An arginine, long and positively charged, stands out from a strand at the binding site of our target, an anti-sigma factor from Actinomycetes. The binder is a 126-residue nanobody. Every structure and binding effect described here is computed, not measured.

Target sequence: MAWTRQDQPQQAGTTEPRPDVELRLPAESVYAAVVRTTAAGLAARLDFTIDDIEDLRIAMSEATALVIPTADPGSDVFCRFTFGPGAGLLTVEIEAETTDEPTLDPNGFAWQVLDTLAQDASARSGDGRFAIRFTVRSQLAPQMSGPDR

Starting nanobody: EVQLVESGGGLVQPGGSLRLSCAASGFTFSKYAMSWVRQAPGKGLEWIGRINSDGSLYYNPSLKSLVTISRDNSKNTLYLQMNSLRAEDTATYYCARSKWDIFGLLPNPLEDLDYWGQGTTVTVSS

Modelled complex:
């Protein structure tokens, strides 16, 4: 008999957490600037420094460059932003619908830049989707932690 | 019906080695990423590592020196080799299937696991 625990996955479908902000855009490179501008605006509200925001813009550029070209013709890309769990953290997920099931080259330039600039960068491929998720952290996190109100 | 059955657990002395197996059935094994997870008595689940369908490997950094994950797609079998075992490695060890290949380390590597085996118990004791 299979053993069950509260923290084991159930075979029934799992509801994914809702993002704080979600964009749905045509899967075309021309819309990457909209995603980057949105990310920068959100980070500015989280007291990211100018240098942190520039790193975020670079990470967004690399992530969109990896995801948008994988999308099926005429499909959409979804970009999701989640704040926290602590102060000064922004998690980004960029997802395309794709039948090709792309793989990731860990030695590719775009991935290496993204992995350097962000923490916990990962890509998922399968089930008709390709997604990149990464988290950026403000360099002021200890400062925000100290005067946290 | 997806089935994952772990085996190879038992009593082992500190400093010893052990290889666990996970027999998979009810799905096309070669197309899925697979993970090992463990749970020490009274503790939460700890992800050990993942092998993707293309054979790429990702390990929990704190366990990387102790473990090696491999798969044999012709036998529908996932393996966990553990070396230099310590008392704190006493746990129930589970194999689990991922919905997709995952490249990189996840902050919550358990969230993408959809089917789990019943586990096999490893006890490290003199």
């Amino acid at each position: 008999m299979a053993w069950t625990r509260q923290d084991q996955p159930q075979q029934a479908g799992t509801t994914e957490p809702r993002p704080d902000v979600e964009l749905r855009l045509p899967a075309e490179s021309v819309y990457a600037a909209v995603v980057r501008t949105t990310a920068a605006g959100l980070a500015a509200r989280l007291d990211f420094t100018i240098d942190d925001i520039e790193d975020l813009r670079i990470a967004m550029s690399e992530a969109t460059a990896l995801v948008i070209p994988t999308a099926d013709p005429g499909s959409d890309v979804f970009c999701r932003f989640t704040f926290g769990p602590g102060a000064g953290l922004l998690t980004v997920e960029i997802e395309a619908e794709t039948t090709d099931e792309p793989t990731l080259d860990p030695n590719g330039f775009a991935w290496q830049v993204l992995d350097t600039l962000a923490q916990d960068a990962s890509a998922r491929s399968g089930d008709g989707r390709f997604a990149i998720r990464f988290t950026v952290r403000s360099q002021l996190a200890p400062q925000m932690s100290g005067p946290d109100r | 019906e997806v089935q994952l059955v772990e085996s190879g657990g038992g009593l082992v002395q500190p400093g010893g080695s052990l290889r666990l197996s996970c027999a998979a059935s009810g799905f096309t094994f070669s197309k899925y990423a697979m993970s090992w997870v463990r749970q020490a008595p009274g503790k939460g689940l700890e992800w050990i590592g993942r092998i993707n369908s293309d054979g790429s490997l990702y390990y929990n950094p704190s366990l990387k020196s102790l473990v090696t994950i491999s798969r044999d797609n012709s036998k529908n079998t996932l393996y966990l080799q553990m070396n230099s075992l310590r008392a704190e490695d006493t746990a129930t060890y589970y194999c689990a299937r991922s919905k997709w290949d995952i490249f990189g380390l996840l902050p919550n590597p358990l969230e993408d696991l959809d089917y789990w085996g019943q586990g096999t118990t490893v006890t490290v004791s003199s």

Numbering runs sequentially along each chain, not by an antibody scheme, and residues belong to the binder unless marked as the target's. At the start, the nanobody's CDR3 loop lies along that strand, with Trp100 against the arginine, target Arg124, and Asp112 forming a salt bridge to it. Each round edits the parent sequence, meaning the best design so far.

Q: Round 1 combines D101S, F103I and L105K in CDR3. Asp101 and Phe103 make backbone hydrogen bonds to target Ser125 and Ala123, respectively. Phe103 also rests on target Thr103 and Leu104, while Leu105 grazes target Asp120 and Ala121. What happens to binding?

A: Predicted binding gets weaker, so the edits are dropped. No reliable bound arrangement emerges, and no single edit can be blamed.

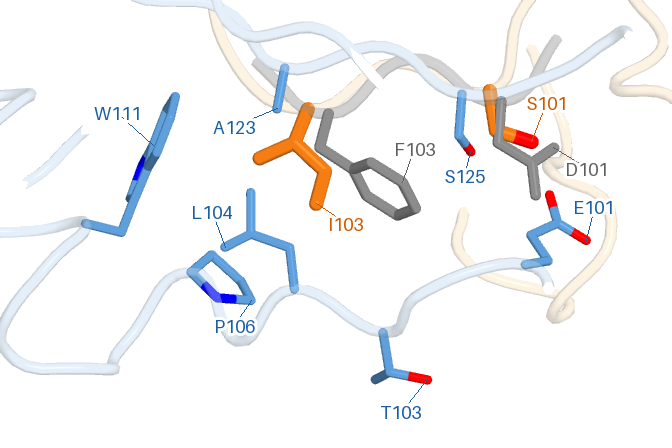
F103I and D101S near target Thr103, Leu104, Ala123 and Ser125, with old side chains gray, new ones orange and target residues blue. Here and below, any dashes link polar atoms that lie close in one sampled model; some don't hold up in repeat predictions, and the text doesn't count them.

Q: Round 2 makes L113S at a CDR3 leucine with no lasting target contact. Does the variant gain or lose affinity?

A: Neither; computed affinity is about the same, and the parent sequence stays. The binder shifts, and framework residues Tyr94 and Gln118 lose their packing on target Trp3 and Met1, suggesting that those contacts contribute little.

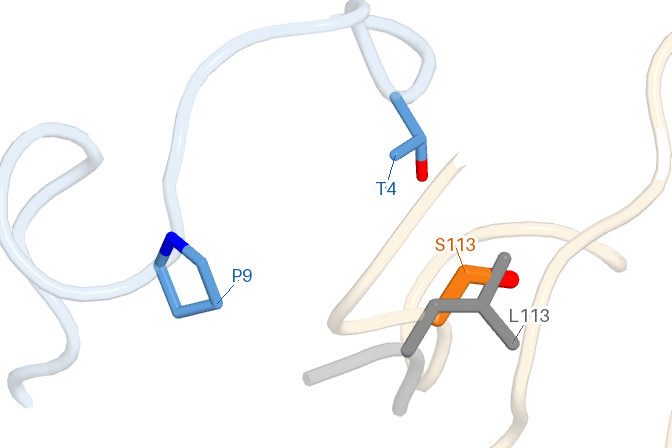
L113S near target Thr4 and Pro9.

Q: Round 3 tries P107H, replacing a CDR3 proline that rests on target Asp120. Can we make it without losing binding?

A: Yes, binding is predicted to hold steady, though the edit is not adopted. Histidine also rests on target Asp120, so that contact seems not to require proline. Elsewhere, Glu111 approaches the like-charged target Glu16, and the same two framework contacts disappear.

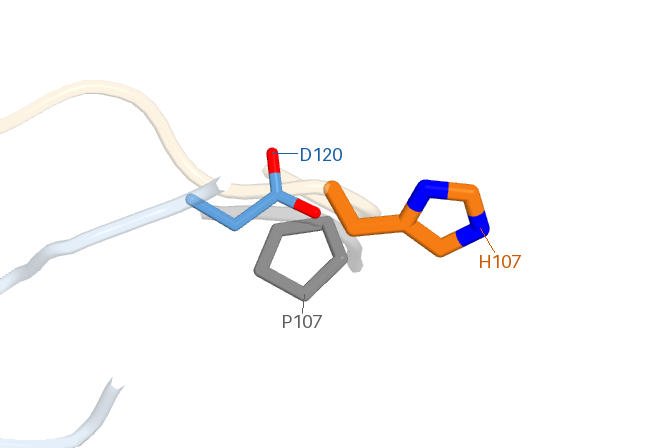
P107H beside target Asp120.

Q: Round 4 returns to Leu113, which has no steady target partner, with L113W. Is this better, worse or a tie?

A: Far worse, by prediction, and Leu113 stays. The variant cannot be placed on the target with confidence. Since serine is tolerated here, the bulky indole may crowd the base of the loop.

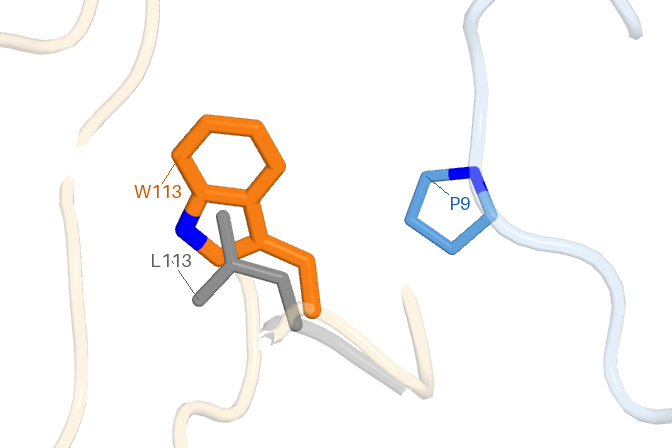
L113W, overlaid on the parent pose, near target Pro9.

Q: Round 5 makes L106P in CDR3, where the leucine only brushes target Ser122 and Arg124. Does that give a better or a worse binder?

A: A far better predicted binder, which becomes the parent sequence. Pro106 settles against target Ser122 as the pose shifts. Framework Tyr94 and Trp116 pick up target Pro9 and Gln11, while Gln118 stops packing against target Met1. Proline restricts the backbone and may hold the loop in a shape that suits the strand.

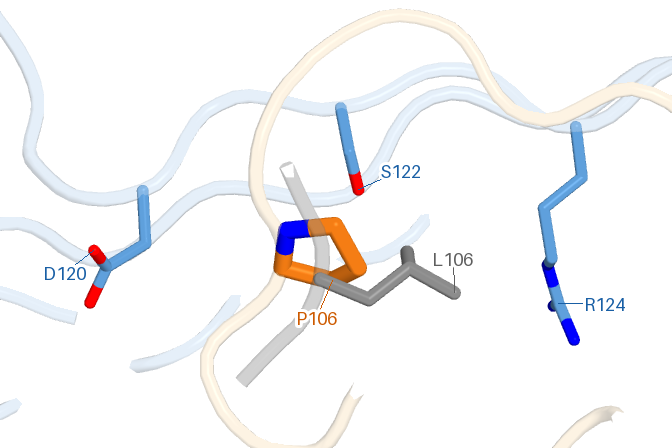
L106P near target Asp120, Ser122 and Arg124.

Q: Round 6 combines I102W, P107W and L110N in CDR3. Ile102 skims target Ala123 and Arg124, Pro107 lies on target Asp120, and Leu110 has no stable contact. Is the change favourable?

A: No, it is predicted to be strongly unfavourable and is discarded. No dependable pose results. Two tryptophans might overfill the space along the strand, but their effects cannot be separated from that of L110N.

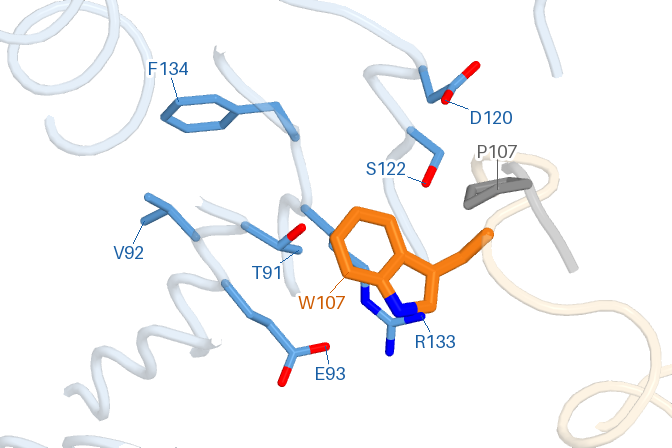
P107W, overlaid on the parent pose, near target Glu93, Asp120, Ser122 and Arg133.

Q: Round 7 brings I102F, L105R and P107H. Ile102 lightly touches target Ala123 and Arg124, Leu105 grazes target Asp120 and Ala121, and Pro107 sits against target Asp120. What happens to binding?

A: Modelled binding gets much weaker, with no trustworthy pose, and the parent sequence stands. P107H alone is neutral in round 3, so suspicion falls on the other edits or the combination, although that round predates Pro106.

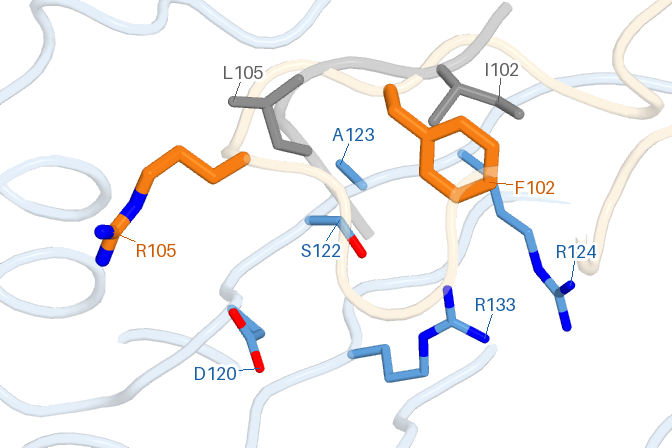
I102F and L105R near target Asp120, Ala123 and Arg124.

Q: Round 8 makes W100Q, I102L and L110H. Trp100 covers target Arg124 through Asp127, plus Arg129; Ile102 skims the strand, and Leu110 has no steady partner. Is affinity gained or lost?

A: Much of the computed affinity is lost, and the edits are set aside. The binding position becomes uncertain. Removing the broad indole surface is a plausible cause, though this round does not isolate it.

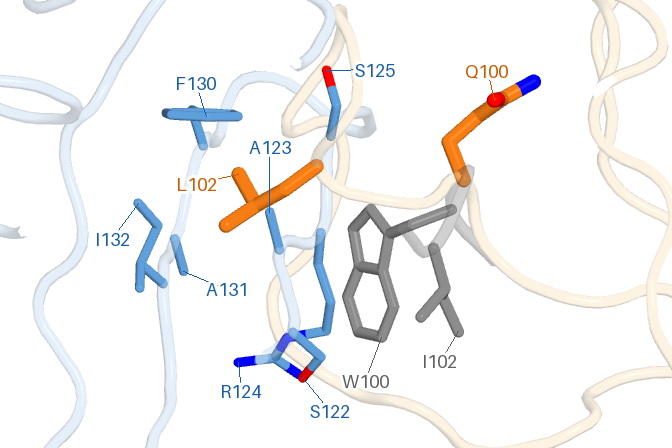
W100Q and I102L, overlaid on the parent pose, near target Ala123, Arg124 and Ser125.

Q: Round 9 tries F103Q, P106K and P107H. Phe103 contacts target Thr103, Leu104 and Ala123, and the two prolines rest on target Ser122 and Asp120. Can we make these without losing binding?

A: No, binding is expected to drop sharply, so none is kept. No convincing complex forms. Losing both prolines could loosen the loop, and polar glutamine may be a poor substitute in a hydrophobic contact.

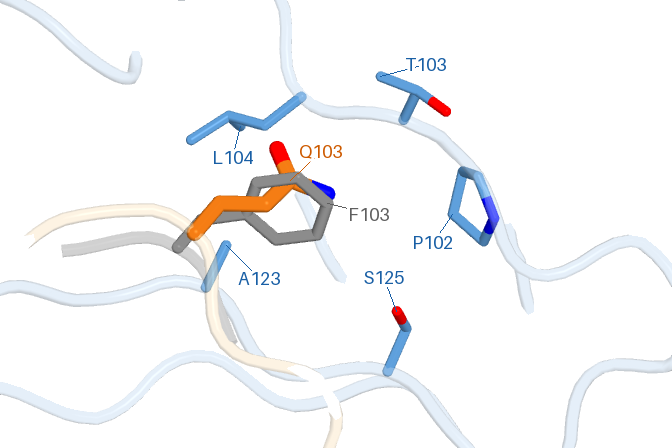
F103Q near target Thr103, Leu104 and Ala123.

Q: Round 10 makes F103I alone, removing the ring that lies against target Thr103, Leu104 and Ala123. Better, worse or a tie?

A: A predicted tie, so Phe103 stays. Isoleucine meets target Leu104 and Trp111 and keeps the backbone bond to target Ala123. Ile102 now presses on target Arg124, while Trp116 leaves target Gln11. One set of hydrophobic contacts apparently replaces another of similar worth.

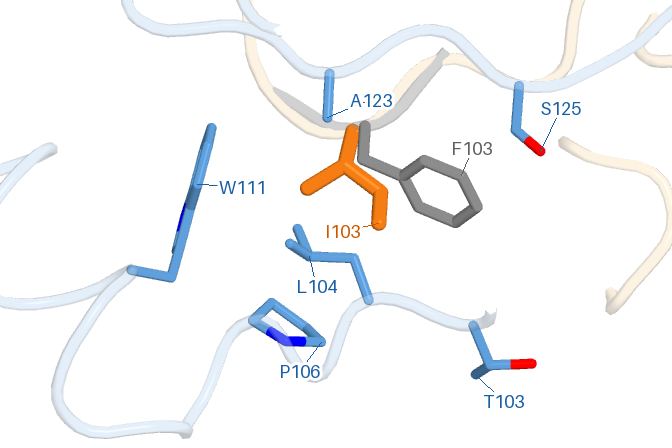
F103I near target Leu104, Trp111 and Ala123.

Q: Round 11 tries F103V, replacing the same phenylalanine beside target Thr103, Leu104 and Ala123. Is this a better or a worse binder?

A: A better one, by prediction, and Val103 joins the parent sequence. The pose shifts, and valine meets target Leu104 and Trp111 with the backbone bond intact. The contact changes match isoleucine's, so they do not explain the advantage; the smaller side chain may simply seat more comfortably.

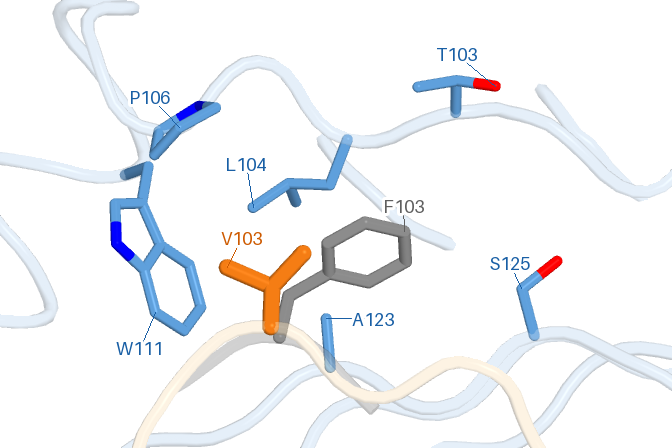
F103V near target Leu104, Trp111 and Ala123.

Q: Round 12 moves to CDR2 with S56Y, at a serine that makes no consistent target contact. Is it favourable for binding?

A: No, it is computed to be unfavourable and is not kept. Tyrosine reaches target Pro106, as does Val103 in the shifted pose, and Asp112 leans on target Arg124. These added contacts do not explain the decline; accommodating the ring may carry a cost.

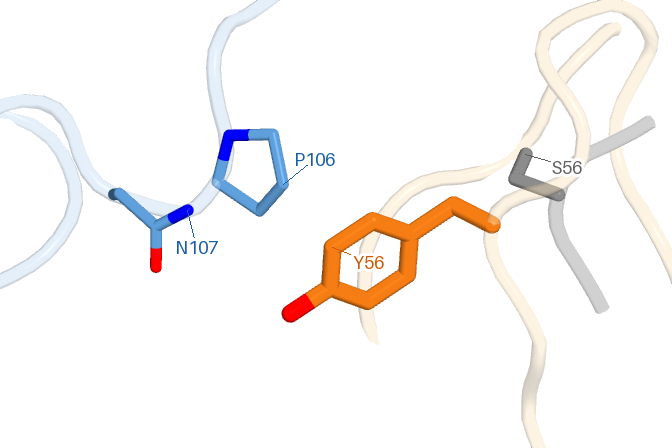
S56Y near target Pro106 and Asn107.

Q: Round 13 combines A33S in CDR1, S56Y in CDR2 and L105R in CDR3. Ala33 and Ser56 lack steady contacts, and Leu105 just reaches target Asp120 and Ala121. What happens to binding?

A: Predicted binding improves, and all three edits enter the parent sequence. Arg105 forms a salt bridge with target Asp115 and a backbone hydrogen bond with target Ala121. Tyr56 hydrogen-bonds to target Asp105 and, with Val103, rests on target Pro106. Ser33 finds no steady partner. As the binder shifts, Ile102 loses its packing on target Arg124, and Glu111 its salt bridge to target Arg133.

The new charge pair and longer backbone pairing plausibly help, but no edit earns sole credit. Context seems to matter: S56Y alone fares worse, as does the round 7 combination containing L105R.

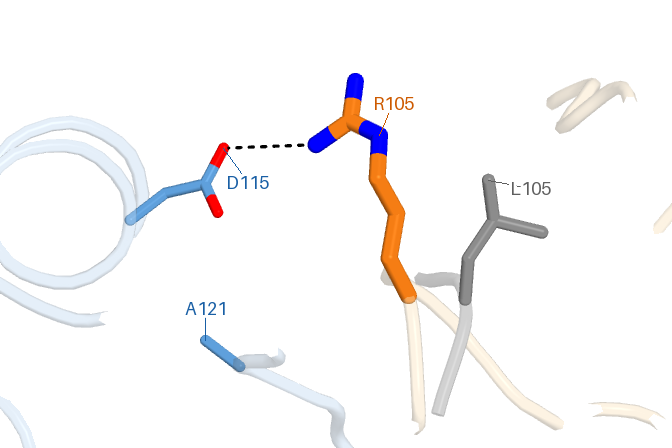
L105R near target Asp115 and Ala121.

Q: Round 14 makes D101N, P107A and E111Q in CDR3. Asp101 hydrogen-bonds to target Thr103 and pairs backbones with target Ser125, Pro107 rests on target Asp120, and Glu111 now has no steady partner. Is affinity gained or lost?

A: Predicted affinity falls steeply, and the parent sequence is retained. Asn101 keeps the backbone bond but not the bond to target Thr103. Ala107 still touches target Asp120, and Gln111 hydrogen-bonds to target Glu16. In the shifted pose, Tyr56 loses its bond to target Asp105, and Gln118 replaces Trp116 on target Trp3. The lost hydrogen bonds may account for the drop, though the responsible edit is unknown.

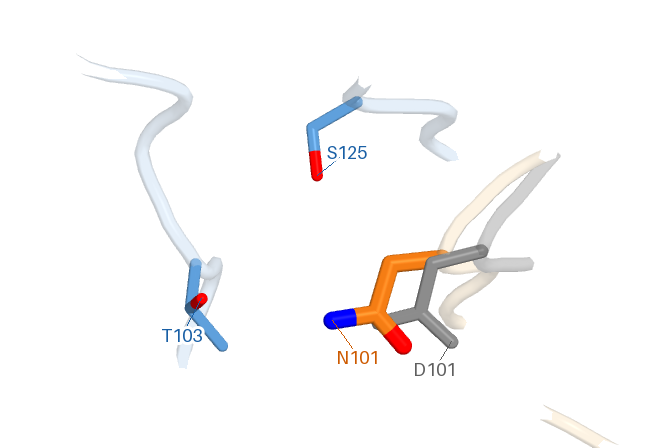
D101N near target Thr103 and Ser125.

Q: Round 15 makes W100Q alone, where tryptophan lies across target Arg124, Ser125, Gly126 and Asp127. Better, worse or a tie?

A: Far worse, as computed, so Trp100 stays. No credible pose remains. Glutamine probably cannot replace the broad, flat surface that the indole lays over the end of the strand.

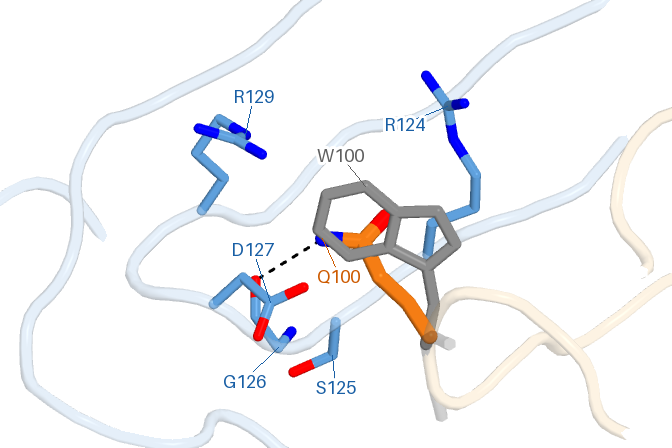
W100Q near target Arg124, Ser125, Gly126 and Asp127.

The best design overall comes from round 13 and carries A33S, S56Y, F103V, L105R and L106P. It is predicted to bind far better than the start, with a confidently modelled interface.

Final nanobody: EVQLVESGGGLVQPGGSLRLSCAASGFTFSKYSMSWVRQAPGKGLEWIGRINSDGYLYYNPSLKSLVTISRDNSKNTLYLQMNSLRAEDTATYYCARSKWDIVGRPPNPLEDLDYWGQGTTVTVSS

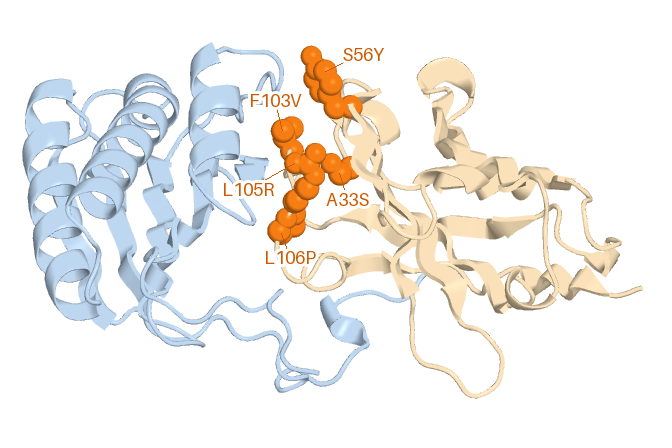
The whole final complex, with the target pale blue, the binder pale orange and side chains that differ from the start as orange spheres.

For this target, the predictions favour a CDR3 whose backbone at positions 101, 103 and 105 pairs with target Ser125, Ala123 and Ala121. The clearest side-chain preferences are a broad tryptophan at 100, a small hydrophobic valine at 103 facing target Leu104 and Trp111, and a rigid proline at 106 against target Ser122.

Polar contacts surround this core. Arg105 with target Asp115, Tyr56 with target Asp105, and Asp101 with target Thr103 are supported only by combined edits, while Asp112, paired with target Arg124, is untested. The predictions argue against glutamine at 100, great bulk at 113, tyrosine at 56 on its own, and replacing several CDR3 residues at once.